How an Antibody Fv Meets a DUF2922 Domain, Side Chain by Side Chain

The problem at this site is one of mixed chemistry. Greasy aromatic side chains sit among acidic and basic ones, so a binder has to cover the first while matching charge with the second. The target is a DUF2922 domain-containing protein, and the binder is an antibody Fv.

Target sequence, DUF2922 domain-containing protein: METLRYTYLYEVISTGEKSEFSQMATSKEEAAALIVARIADLEFTGEEDIKLGDLIAISKQVGDNYVACEGCAS
Starting Fv, VH and VL: VH: EVQLVQSGAEVKKPGESLKISCKGSGYTFTKYNIGWVRQMPGKGLEWMGIINPYNSKTRYSPSFQGQVTISADKSISTAYLQWSSLKASDTAMYYCARISRRGEGPMFWGQGTLVTVSS VL: DIVMTQSPDSLAVSLGERATINCKSSQSLLYDGDDKNYLAWYQQKPGQPPKLLIYWASTRASGVPDRFSGSGSGTDFTLTISSLQAEDVAVYYCQQSYSLPLTFGQGTKVEIK

The two are predicted to dock like this:
């Protein structure tokens, strides 16, 4: 399975902070779960405190860069 | 201006209890976690544990789990570190630090509280 | 727990010369989702709390002089002081923030030769 970079918006409910975070994964469902777990860890809080928002980008590594992967979302 | 102000030095005997404090100012206290760091005389730095003042959840480093209690009173913007029964080996400098978001490392530290435990 | 090992334990460097401190982690600190290394460097002078110098392996914290730089990725990291000043005499610590529990290296004492 191909590993791509998935970028999601998120909010930390307890603080109201909103941002985006990326995760290399083989599916958007896997990326979503990994992002929620990782942000909860970085914020030293529980996963229930993390509200995941829209998937805003999928990209793949080409050389040293990441480029949009429109066909990957299909 | 972000400041973390710790309570003063303590001289105690083994078996006594102790609660030291770390008061945060210049920011919204509940929006950042507070960590405690021990430095034994002549030794390096050790993370003891971290508290989220919003929900009072704590994460202890394994060697400190069950050895100390970390708590917070968000109504007065204060975190605490406490022992129910001090040991001579608890003699150390104790720092609090405001945990930065997204793994940036703590930029703001308290001035330290020296705890001396001797018979 | 992620073990952080610094080398050397102490270092004597002449004023104006380069000081180099190494830090090795027992596992990679590179998070492939954001390509960041969750590694920080601290300076601690006698009687003072630690001061953050570098985070994300190479990003200089606000107010830190340009002579301090961080490099490396994965498990091997370096703090470089390009031209040692008298006020740089301190103990330097690396620290990982990749996963709990947070852990420090044992420290490297830097002195004037």
């Amino acid at each position: 399975m191909e590993t791509l970079r998935y970028t999601y918006l998120y909010e930390v409910i307890s603080t109201g902070e909103k941002s985006e975070f990326s995760q290399m994964a083989t599916s958007k469902e896997e990326a979503a779960a990994l992002i929620v777990a990782r942000i909860a860890d970085l914020e030293f809080t529980g996963e229930e405190d993390i509200k995941l928002g829209d998937l805003i980008a999928i990209s793949k590594q080409v050389g040293d860069n990441y480029v949009a992967c429109e066909g990957c979302a299909s | 201006e972000v400041q973390l102000v710790q309570s003063g030095a303590e001289v105690k005997k083994p078996g006594e209890s102790l609660k030291i404090s770390c008061k945060g100012s210049g920011y919204t206290f509940t929006k950042y976690n507070i960590g405690w760091v021990r430095q034994m005389p002549g030794k390096g730095l050790e993370w003891m544990g971290i508290i989220n003042p919003y929900n009072s959840k704590t994460r202890y480093s394994p060697s400190f789990q069950g050895q100390v209690t970390i708590s917070a009173d968000k109504s007065i913007s204060t975190a605490y570190l406490q022992w129910s029964s001090l040991k001579a080996s608890d003699t150390a400098m104790y720092y609090c630090a405001r945990i930065s978001r997204r793994g940036e490392g703590p930029m703001f530290w308290g001035q330290g509280t020296l705890v001396t435990v001797s018979s | 727990d992620i073990v952080m090992t610094q080398s050397p334990d102490s270092l004597a460097v002449s004023l104006g010369e380069r000081a180099t401190i190494n830090c090795k982690s027992s596992q990679s600190l590179l998070y492939d989702g954001d390509d960041k290394n969750y590694l920080a460097w601290y300076q601690q002078k006698p009687g003072q709390p630690p001061k953050l110098l570098i985070y994300w392996a190479s990003t200089r914290a606000s107010g830190v002089p340009d002579r301090f730089s961080g490099s490396g990725s994965g498990t091997d990291f370096t703090l470089t002081i390009s031209s040692l000043q008298a006020e740089d005499v301190a103990v330097y610590y690396c620290q990982q923030s990749y996963s709990l529990p947070l852990t420090f290296g044992q420290g490297t004492k830097v002195e004037i030769k």

Residues are counted sequentially along each chain shown. On the target, Phe44 meets VH Asn33, Ile50 and Ile99 and VL Leu100 and Leu102, while Phe21 lies against VH Arg102 and VL Tyr31. Charge is matched too: VH Arg59 pairs with target Asp41, VH Arg101 with target Glu43, and VL Asp35 with target Arg5.

All structures and all binding outcomes in this talk are computed by a model; none is measured. Each mutant is built on the reference, meaning the best design so far, which at the outset is the starting Fv.

1. We begin in CDR-L1 with the substitution Tyr38Phe in VL. Tyr38 packs against target Leu42, and phenylalanine keeps the ring but drops the hydroxyl. Predicted affinity is lower, and the reference stays. The model cannot place the new side chain reliably, so there are no new contacts to read. Since only the hydroxyl is removed, it probably matters, though the packing alone does not show how.

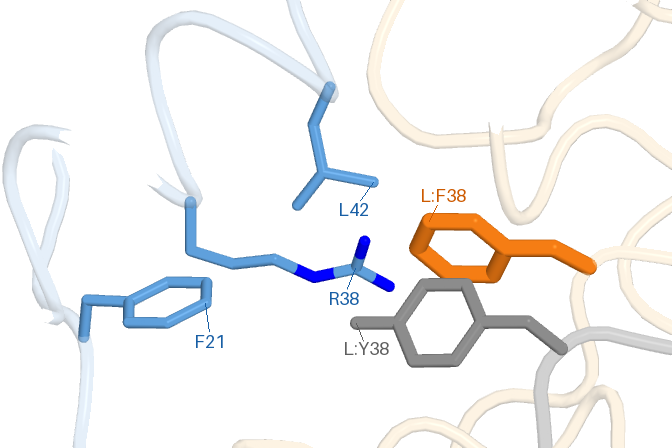
VL Tyr38Phe near target Phe21, Arg38 and Leu42, with the old side chain gray, the new one orange and the target's residues blue. Dashes in these pictures mark polar contacts in a single prediction; only those that persist from model to model count as bonds in the text.

2. The next mutant pairs two VL substitutions, Tyr38Arg in CDR-L1 and Tyr98Lys in CDR-L3. Tyr38 covers target Leu42, while the backbone of Tyr98 hydrogen-bonds to target Arg38. Together the changes are predicted to diminish binding, so neither is kept. Again the model offers no trustworthy placement. Adding positive charge close to target Arg38 may cause repulsion, but the two effects cannot be separated.

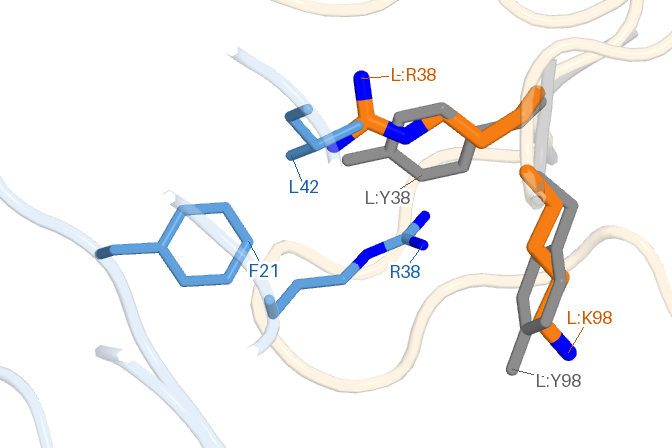
VL Tyr38Arg and Tyr98Lys, laid onto the earlier design's pose, with target Phe21, Arg38 and Leu42.

3. Now we move to CDR-H3 and the VH substitution Gly103Arg. Glycine has no side chain to offer and only grazes target Leu42. The predicted effect is strongly positive, and Arg103 enters the reference. The arginine forms a salt bridge with target Asp41, hydrogen-bonds to that residue's backbone and lies against Leu42. VH Asn52 and Lys57 also gain contact with Phe44, although Lys57 gives up its salt bridge with target Glu48. Opposite charges meeting at Asp41 are the likely reason.

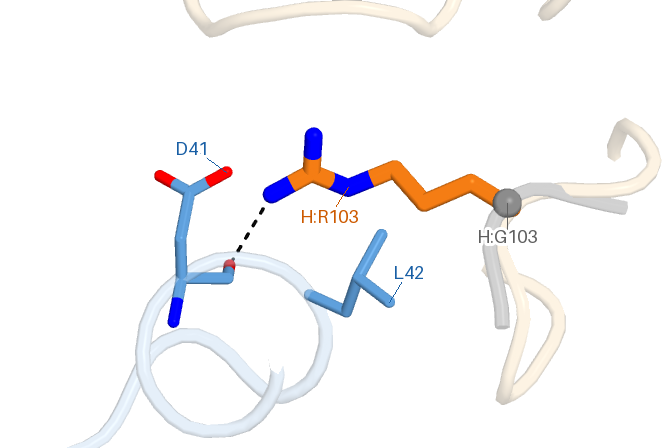
VH Gly103Arg beside target Asp41 and Leu42.

4. This mutant combines two VH substitutions, Thr58Ile in CDR-H2 and Arg103Gly in CDR-H3. Thr58 just brushes target Phe44, while Arg103 holds Asp41 and Leu42. Binding is expected to be greatly reduced, and the reference keeps both original residues. Ile58 finds no lasting partner, Gly103 loses Asp41, and VH Asn52 and Lys57 come away from Phe44. Mutant 3 isolates position 103, so the lost charge pairing is the likelier cause.

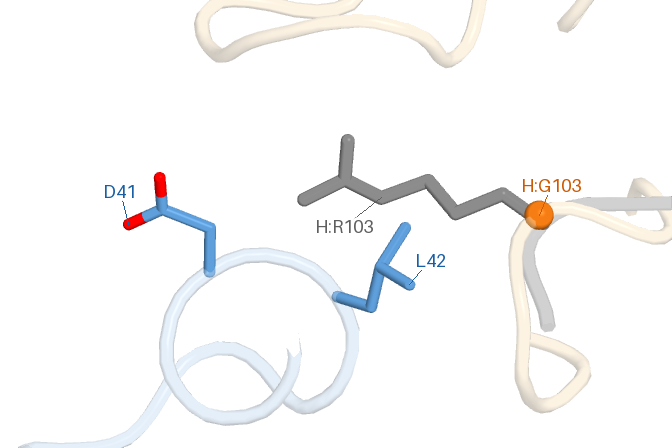
VH Arg103Gly beside target Asp41 and Leu42.

5. Here VH Arg101Tyr in CDR-H3 joins VL Tyr38Glu in CDR-L1. Arg101 forms salt bridges with target Glu17 and Glu43; Tyr38 again covers Leu42. Predicted affinity is much lower, and both substitutions are dropped. Neither new residue can be placed with confidence. Tyrosine carries no positive charge for the two glutamates, which may explain part of the loss, but the glutamate at VL 38 could contribute as well.

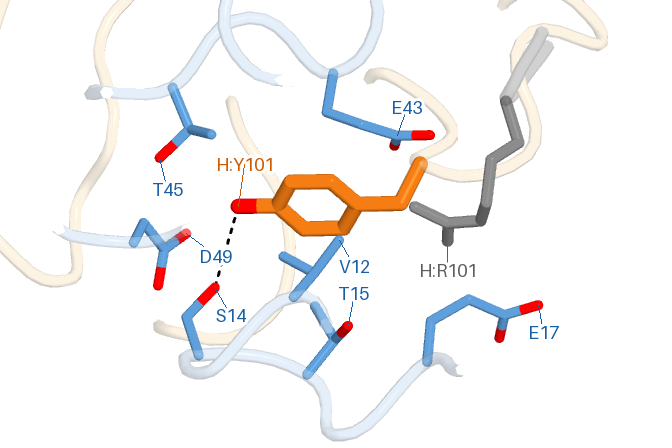
VH Arg101Tyr among target Val12, Ser14, Thr15, Glu17, Glu43, Thr45 and Asp49.

6. Two VH substitutions come next: Tyr54Asp in CDR-H2 and Ser100Glu in CDR-H3. Tyr54 packs against target Ser14, and Ser100 has no steady target contact. The pair is predicted to boost binding, and both changes join the reference. Yet Asp54 hardly reaches Ser14, and Glu100 touches nothing. The visible gains lie in VL, where the backbones of Asp32 and Asp34 hydrogen-bond to target Gln23 and Ser22, while Asp35 loses its salt bridge with Arg5. The direct contacts do not explain the gain, nor can it be assigned to one change.

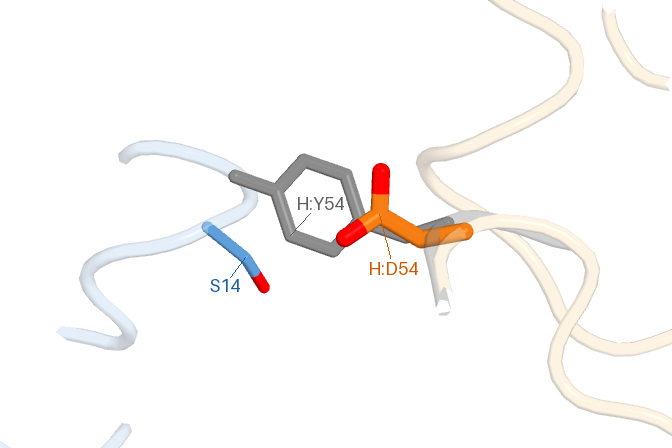
VH Tyr54Asp beside target Ser14.

7. Three VH substitutions arrive together: Lys31Arg in CDR-H1, Lys57Leu in CDR-H2 and Met107Asp in CDR-H3. Lys31 packs against target Thr15 and hydrogen-bonds to its backbone, Lys57 rests on Phe44, and Met107 has no target contact. The predicted effect is negative, so none is carried forward. Arg31 keeps the packing but not the hydrogen bond, Leu57 spreads over Phe44 and Thr45, and Asp107 stays out of contact. VL also loses its hydrogen bonds to Gln23 and Ser22. Those lost polar contacts may outweigh the extra greasy cover, but the culprit is unclear.

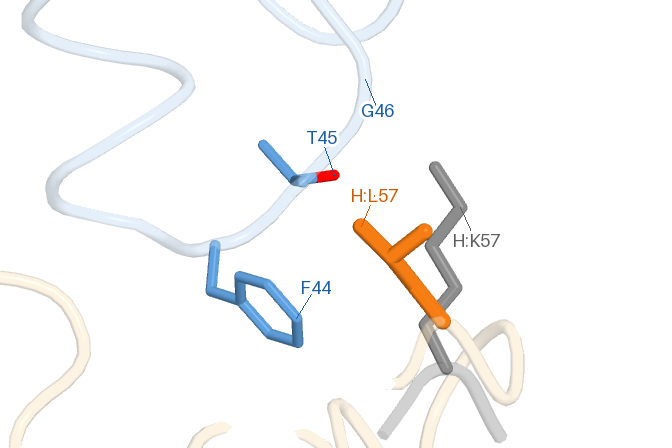
VH Lys57Leu beside target Phe44, Thr45 and Gly46.

8. Met107Asp in VH now stands alone. The methionine sits in CDR-H3 without touching the target. Even so, the substitution is expected to reduce affinity, and Met107 remains. Asp107 makes no contact either. Around it, VH Arg102 gains a hydrogen bond to target Tyr10 but leaves Phe21, and VL Asp32 loses Gln23. Swapping a greasy side chain for a charged one may unsettle the loop, though the contacts do not prove it.

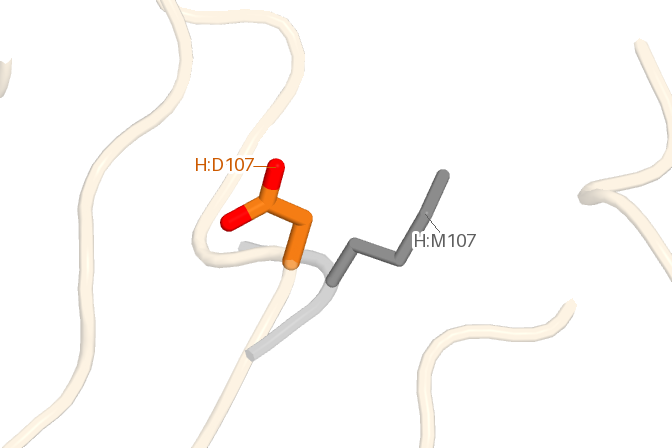
VH Met107Asp, with no target residue close enough to be drawn.

9. VH Lys31Arg returns, this time with VL Ala61Glu in CDR-L2. Lys31 holds target Thr15; Ala61 touches nothing on the target. Predicted affinity is lower for this mutant, and the reference is unchanged. Arg31 preserves both contacts with Thr15, and Glu61 remains idle. The shifts are in CDR-L1: Asp35 regains its salt bridge with Arg5, but Asp32 loses Gln23 and Met24, and Gly33 loses its hydrogen bond to Arg5. Those losses may outweigh the gain, without telling us which substitution causes them.

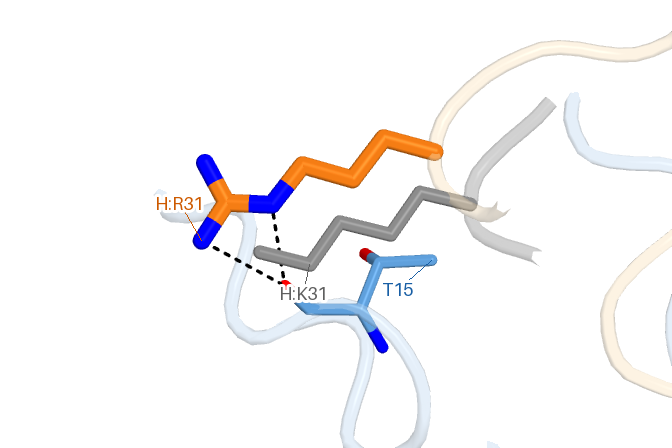
VH Lys31Arg beside target Thr15.

10. Three neighbors in CDR-L1 change at once: VL Tyr31Asp, Asp32Leu and Gly33Leu. Tyr31 covers target Phe21, Gln23 and Arg38 and hydrogen-bonds to Gln23. Asp32 packs against Met24 and its backbone hydrogen-bonds to Gln23, while the backbone of Gly33 does the same to Arg5. This triple mutant is predicted to diminish binding severely, and all three original residues stay. No reliable placement emerges for the new ones. Two greasy leucines probably suit this largely polar stretch poorly, but no single change can be blamed.

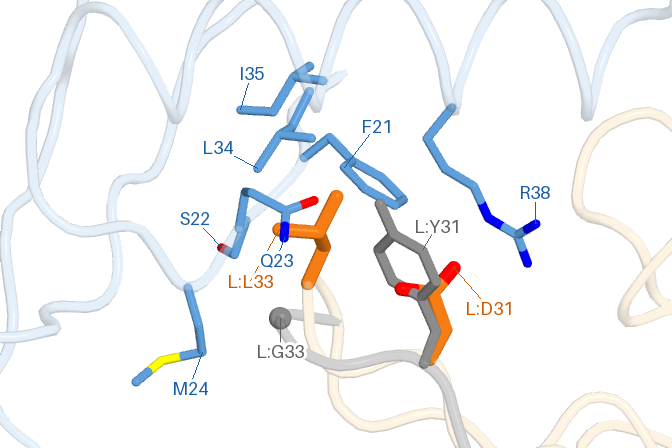
VL Tyr31Asp and Gly33Leu, laid onto the earlier design's pose, with target Phe21, Ser22, Gln23, Met24, Leu34, Ile35 and Arg38.

11. Another VH triple follows: Lys31Arg, Lys57Gln and Arg103Gln. Lys31 holds Thr15 and Lys57 rests on Phe44. Arg103 pairs with Asp41 and covers Leu42, despite having the like charge of target Arg38 close by. The predicted effect is strongly negative, and the reference stands. The model gives no dependable placement for any of the three. Glutamine cannot supply the positive charge that Asp41 attracts, a likely contributor given mutants 3 and 4, though not an isolated one here.

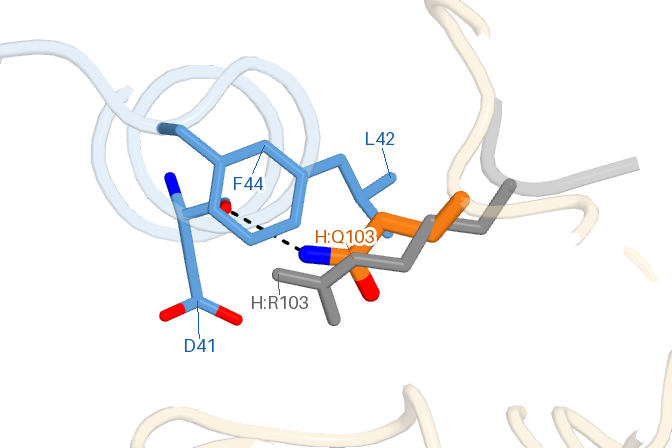
VH Arg103Gln beside target Asp41, Leu42 and Phe44.

12. VH Lys31Arg and Lys57Leu are now tried as a pair. As before, Lys31 holds target Thr15 and Lys57 lies on Phe44. Affinity is expected to be reduced, so both lysines stay in the reference. Curiously, Arg31 keeps its hydrogen bond and packing at Thr15, and Leu57 still covers Phe44. It is their neighbors that slip, with VH Arg101 losing its packing on Glu43 and Arg102 leaving Phe21. That may account for the drop, but why it happens is not evident.

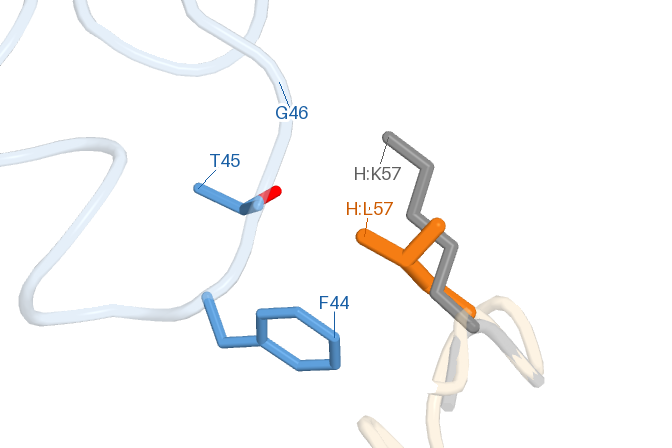
VH Lys57Leu beside target Phe44, Thr45 and Gly46.

13. VH Thr58Ile gets a mutant to itself. Thr58, in CDR-H2, only skims target Phe44. Predicted affinity is essentially unchanged, and the reference retains threonine. Ile58 skims Phe44 in just the same way. A greasier side chain probably gains little where it has so little contact.

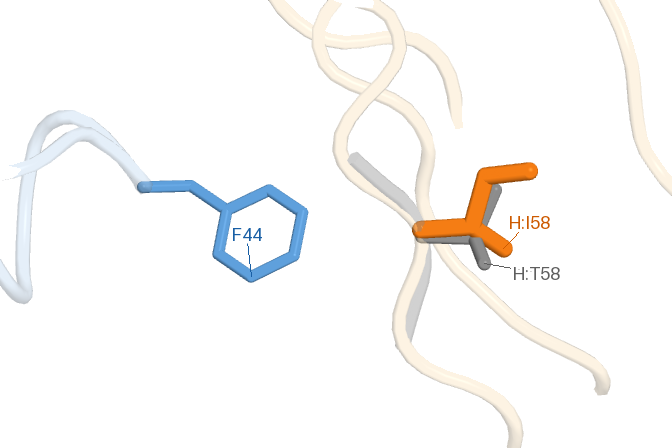
VH Thr58Ile beside target Phe44.

14. Back in CDR-L1, VL Tyr31Glu replaces the tyrosine that covers Phe21, Gln23 and Arg38 and hydrogen-bonds to Gln23. The predicted effect is close to neutral, and Tyr31 stays. Glu31 still lies against Phe21 and forms a salt bridge with target Arg38. VL Asp32 gains a salt bridge with Arg5 but loses Gln23 and Met24, and VH Arg102 leaves Phe21. New charge pairing probably makes up for the lost aromatic ring.

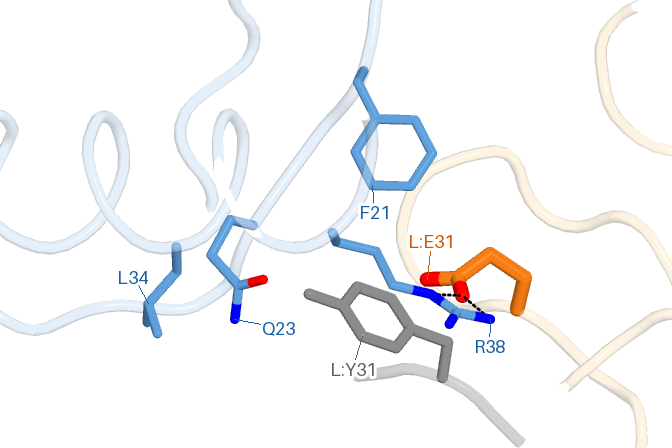
VL Tyr31Glu among target Phe21, Gln23, Leu34 and Arg38.

15. VH Arg102Ile tests the CDR-H3 arginine that packs against target Phe21. Binding is predicted to diminish sharply, so the arginine remains. Ile102 merely grazes Tyr10 and Glu43. VL Asp35 regains its salt bridge with Arg5, yet Tyr31 loses Gln23, and Asp32 loses both Gln23 and Met24. The shorter, uncharged isoleucine probably cannot replace arginine's reach and charge.

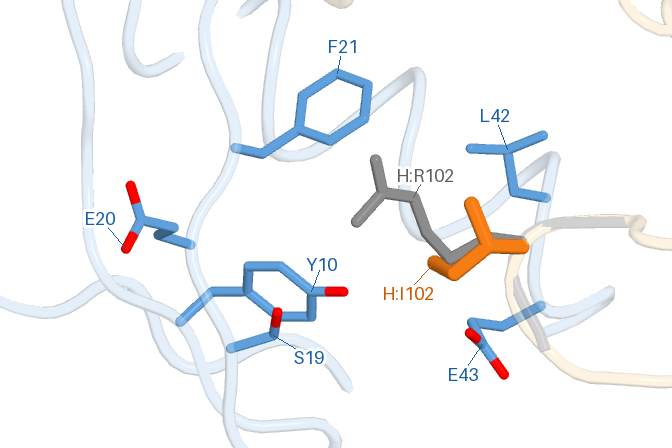
VH Arg102Ile among target Tyr10, Ser19, Glu20, Phe21, Leu42 and Glu43.

16. With VL Asp32Val, a charged CDR-L1 residue becomes a greasy one. Asp32 packs against target Met24, and its backbone hydrogen-bonds to Gln23. Predicted affinity is lower, and Asp32 is kept. Val32 barely meets Met24, and the hydrogen bond to Gln23 is gone. VH Arg102 gains hydrogen bonds to Tyr10, Ser19 and Glu20, while VL Gly33, Asp34 and Asp35 lose theirs to Arg5, Ser22 and Tyr66. Valine is probably a poor fit for so polar a stretch.

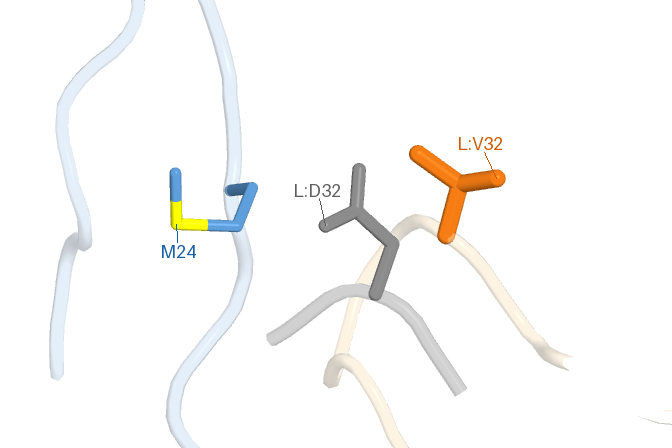
VL Asp32Val beside target Met24.

17. Three VH substitutions combine: Lys57Leu and Thr58Ile in CDR-H2, and Glu104Ile in CDR-H3. Lys57 lies on target Phe44, Thr58 skims it, and Glu104 has no target contact. The mutant is expected to enhance affinity, and all three changes enter the reference. Leu57 now covers Thr45 as well as Phe44, Ile58 still only skims, and Ile104 touches nothing. The backbone of VH Arg102 gains a hydrogen bond to Glu43. Leucine's greasy match to Phe44 may help, but the shares of Leu57 and Ile104 are not separated.

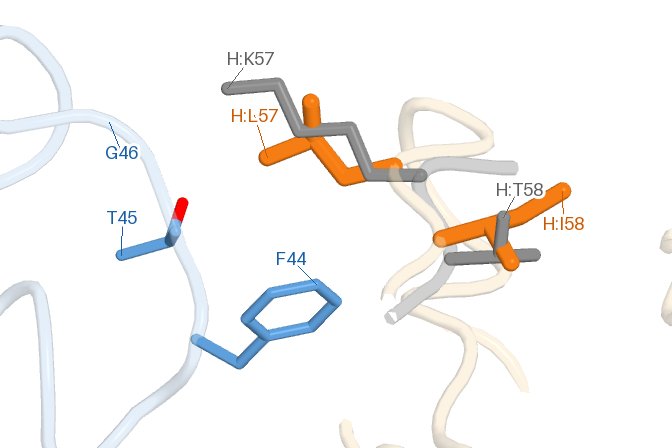
VH Lys57Leu and Thr58Ile beside target Phe44, Thr45 and Gly46.

18. This mutant joins VH Lys31Arg and Asn33Leu, both in CDR-H1, with VL Asp35Gly in CDR-L1. Lys31 holds Thr15, Asn33 packs against Phe44 and hydrogen-bonds to the backbone of Glu43, and Asp35 hydrogen-bonds to Tyr66. Predicted affinity is far lower, and none of the three is adopted. Arg31 keeps its contacts and Leu33 stays on Phe44, but the bonds to Glu43 and Tyr66 vanish. Losing polar partners at two places is a plausible reason, though the substitutions are not tested apart.

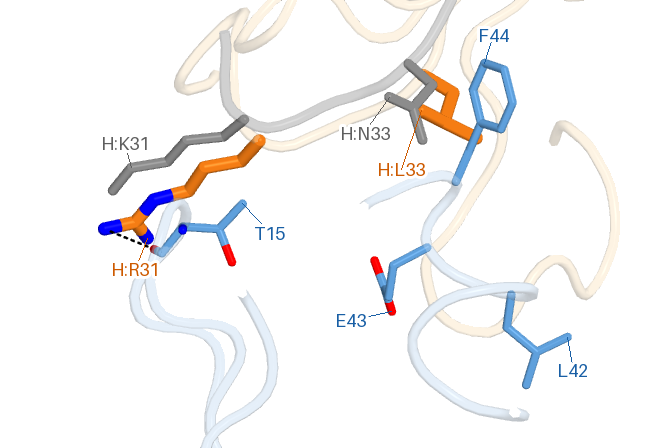
VH Asn33Leu and Lys31Arg among target Thr15, Leu42, Glu43 and Phe44.

The best design overall is therefore mutant 17. Relative to the starting Fv it carries Tyr54Asp, Lys57Leu, Thr58Ile, Ser100Glu, Gly103Arg and Glu104Ile, all in VH, and its predicted affinity is far higher.

Final Fv, VH and VL: VH: EVQLVQSGAEVKKPGESLKISCKGSGYTFTKYNIGWVRQMPGKGLEWMGIINPDNSLIRYSPSFQGQVTISADKSISTAYLQWSSLKASDTAMYYCARIERRRIGPMFWGQGTLVTVSS VL: DIVMTQSPDSLAVSLGERATINCKSSQSLLYDGDDKNYLAWYQQKPGQPPKLLIYWASTRASGVPDRFSGSGSGTDFTLTISSLQAEDVAVYYCQQSYSLPLTFGQGTKVEIK

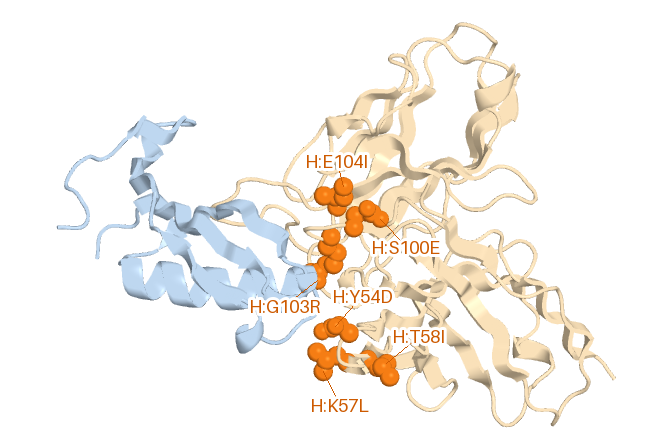
The whole final complex, with the target pale blue, the binder pale orange and the side chains that differ from the start shown as orange spheres.

So what does this target want from a binder? The predictions favor positive charge in CDR-H3 above all. Arg103 opposite Asp41 has the clearest support, and Arg102 beside Phe21 should stay long and basic. Arg101 suits Glu17 and Glu43, though it is replaced only alongside another change.

Around Phe44, they favor a snug greasy cover from VH Ile50 and Leu57 and VL Leu100, with Asn33 adding a polar hold on Glu43. Leu57 appears in both weaker and stronger combinations, so its own value remains open. Position 58 seems indifferent to threonine or isoleucine.

In VL, Tyr38 looks worth keeping, since even phenylalanine is predicted to be worse. Position 31 accepts tyrosine or glutamate, each able to engage Phe21 and Arg38. Asp32 is favored over valine, and the stretch around it seems to prefer polar residues to greasy ones.

Finally, the predictions advise against removing the charge at VH 103, and against putting aspartate at VH 107 even though that position never touches the target. Lys31Arg appears only in weaker mutants, but never alone, so keeping lysine there is the cautious choice rather than a proven rule.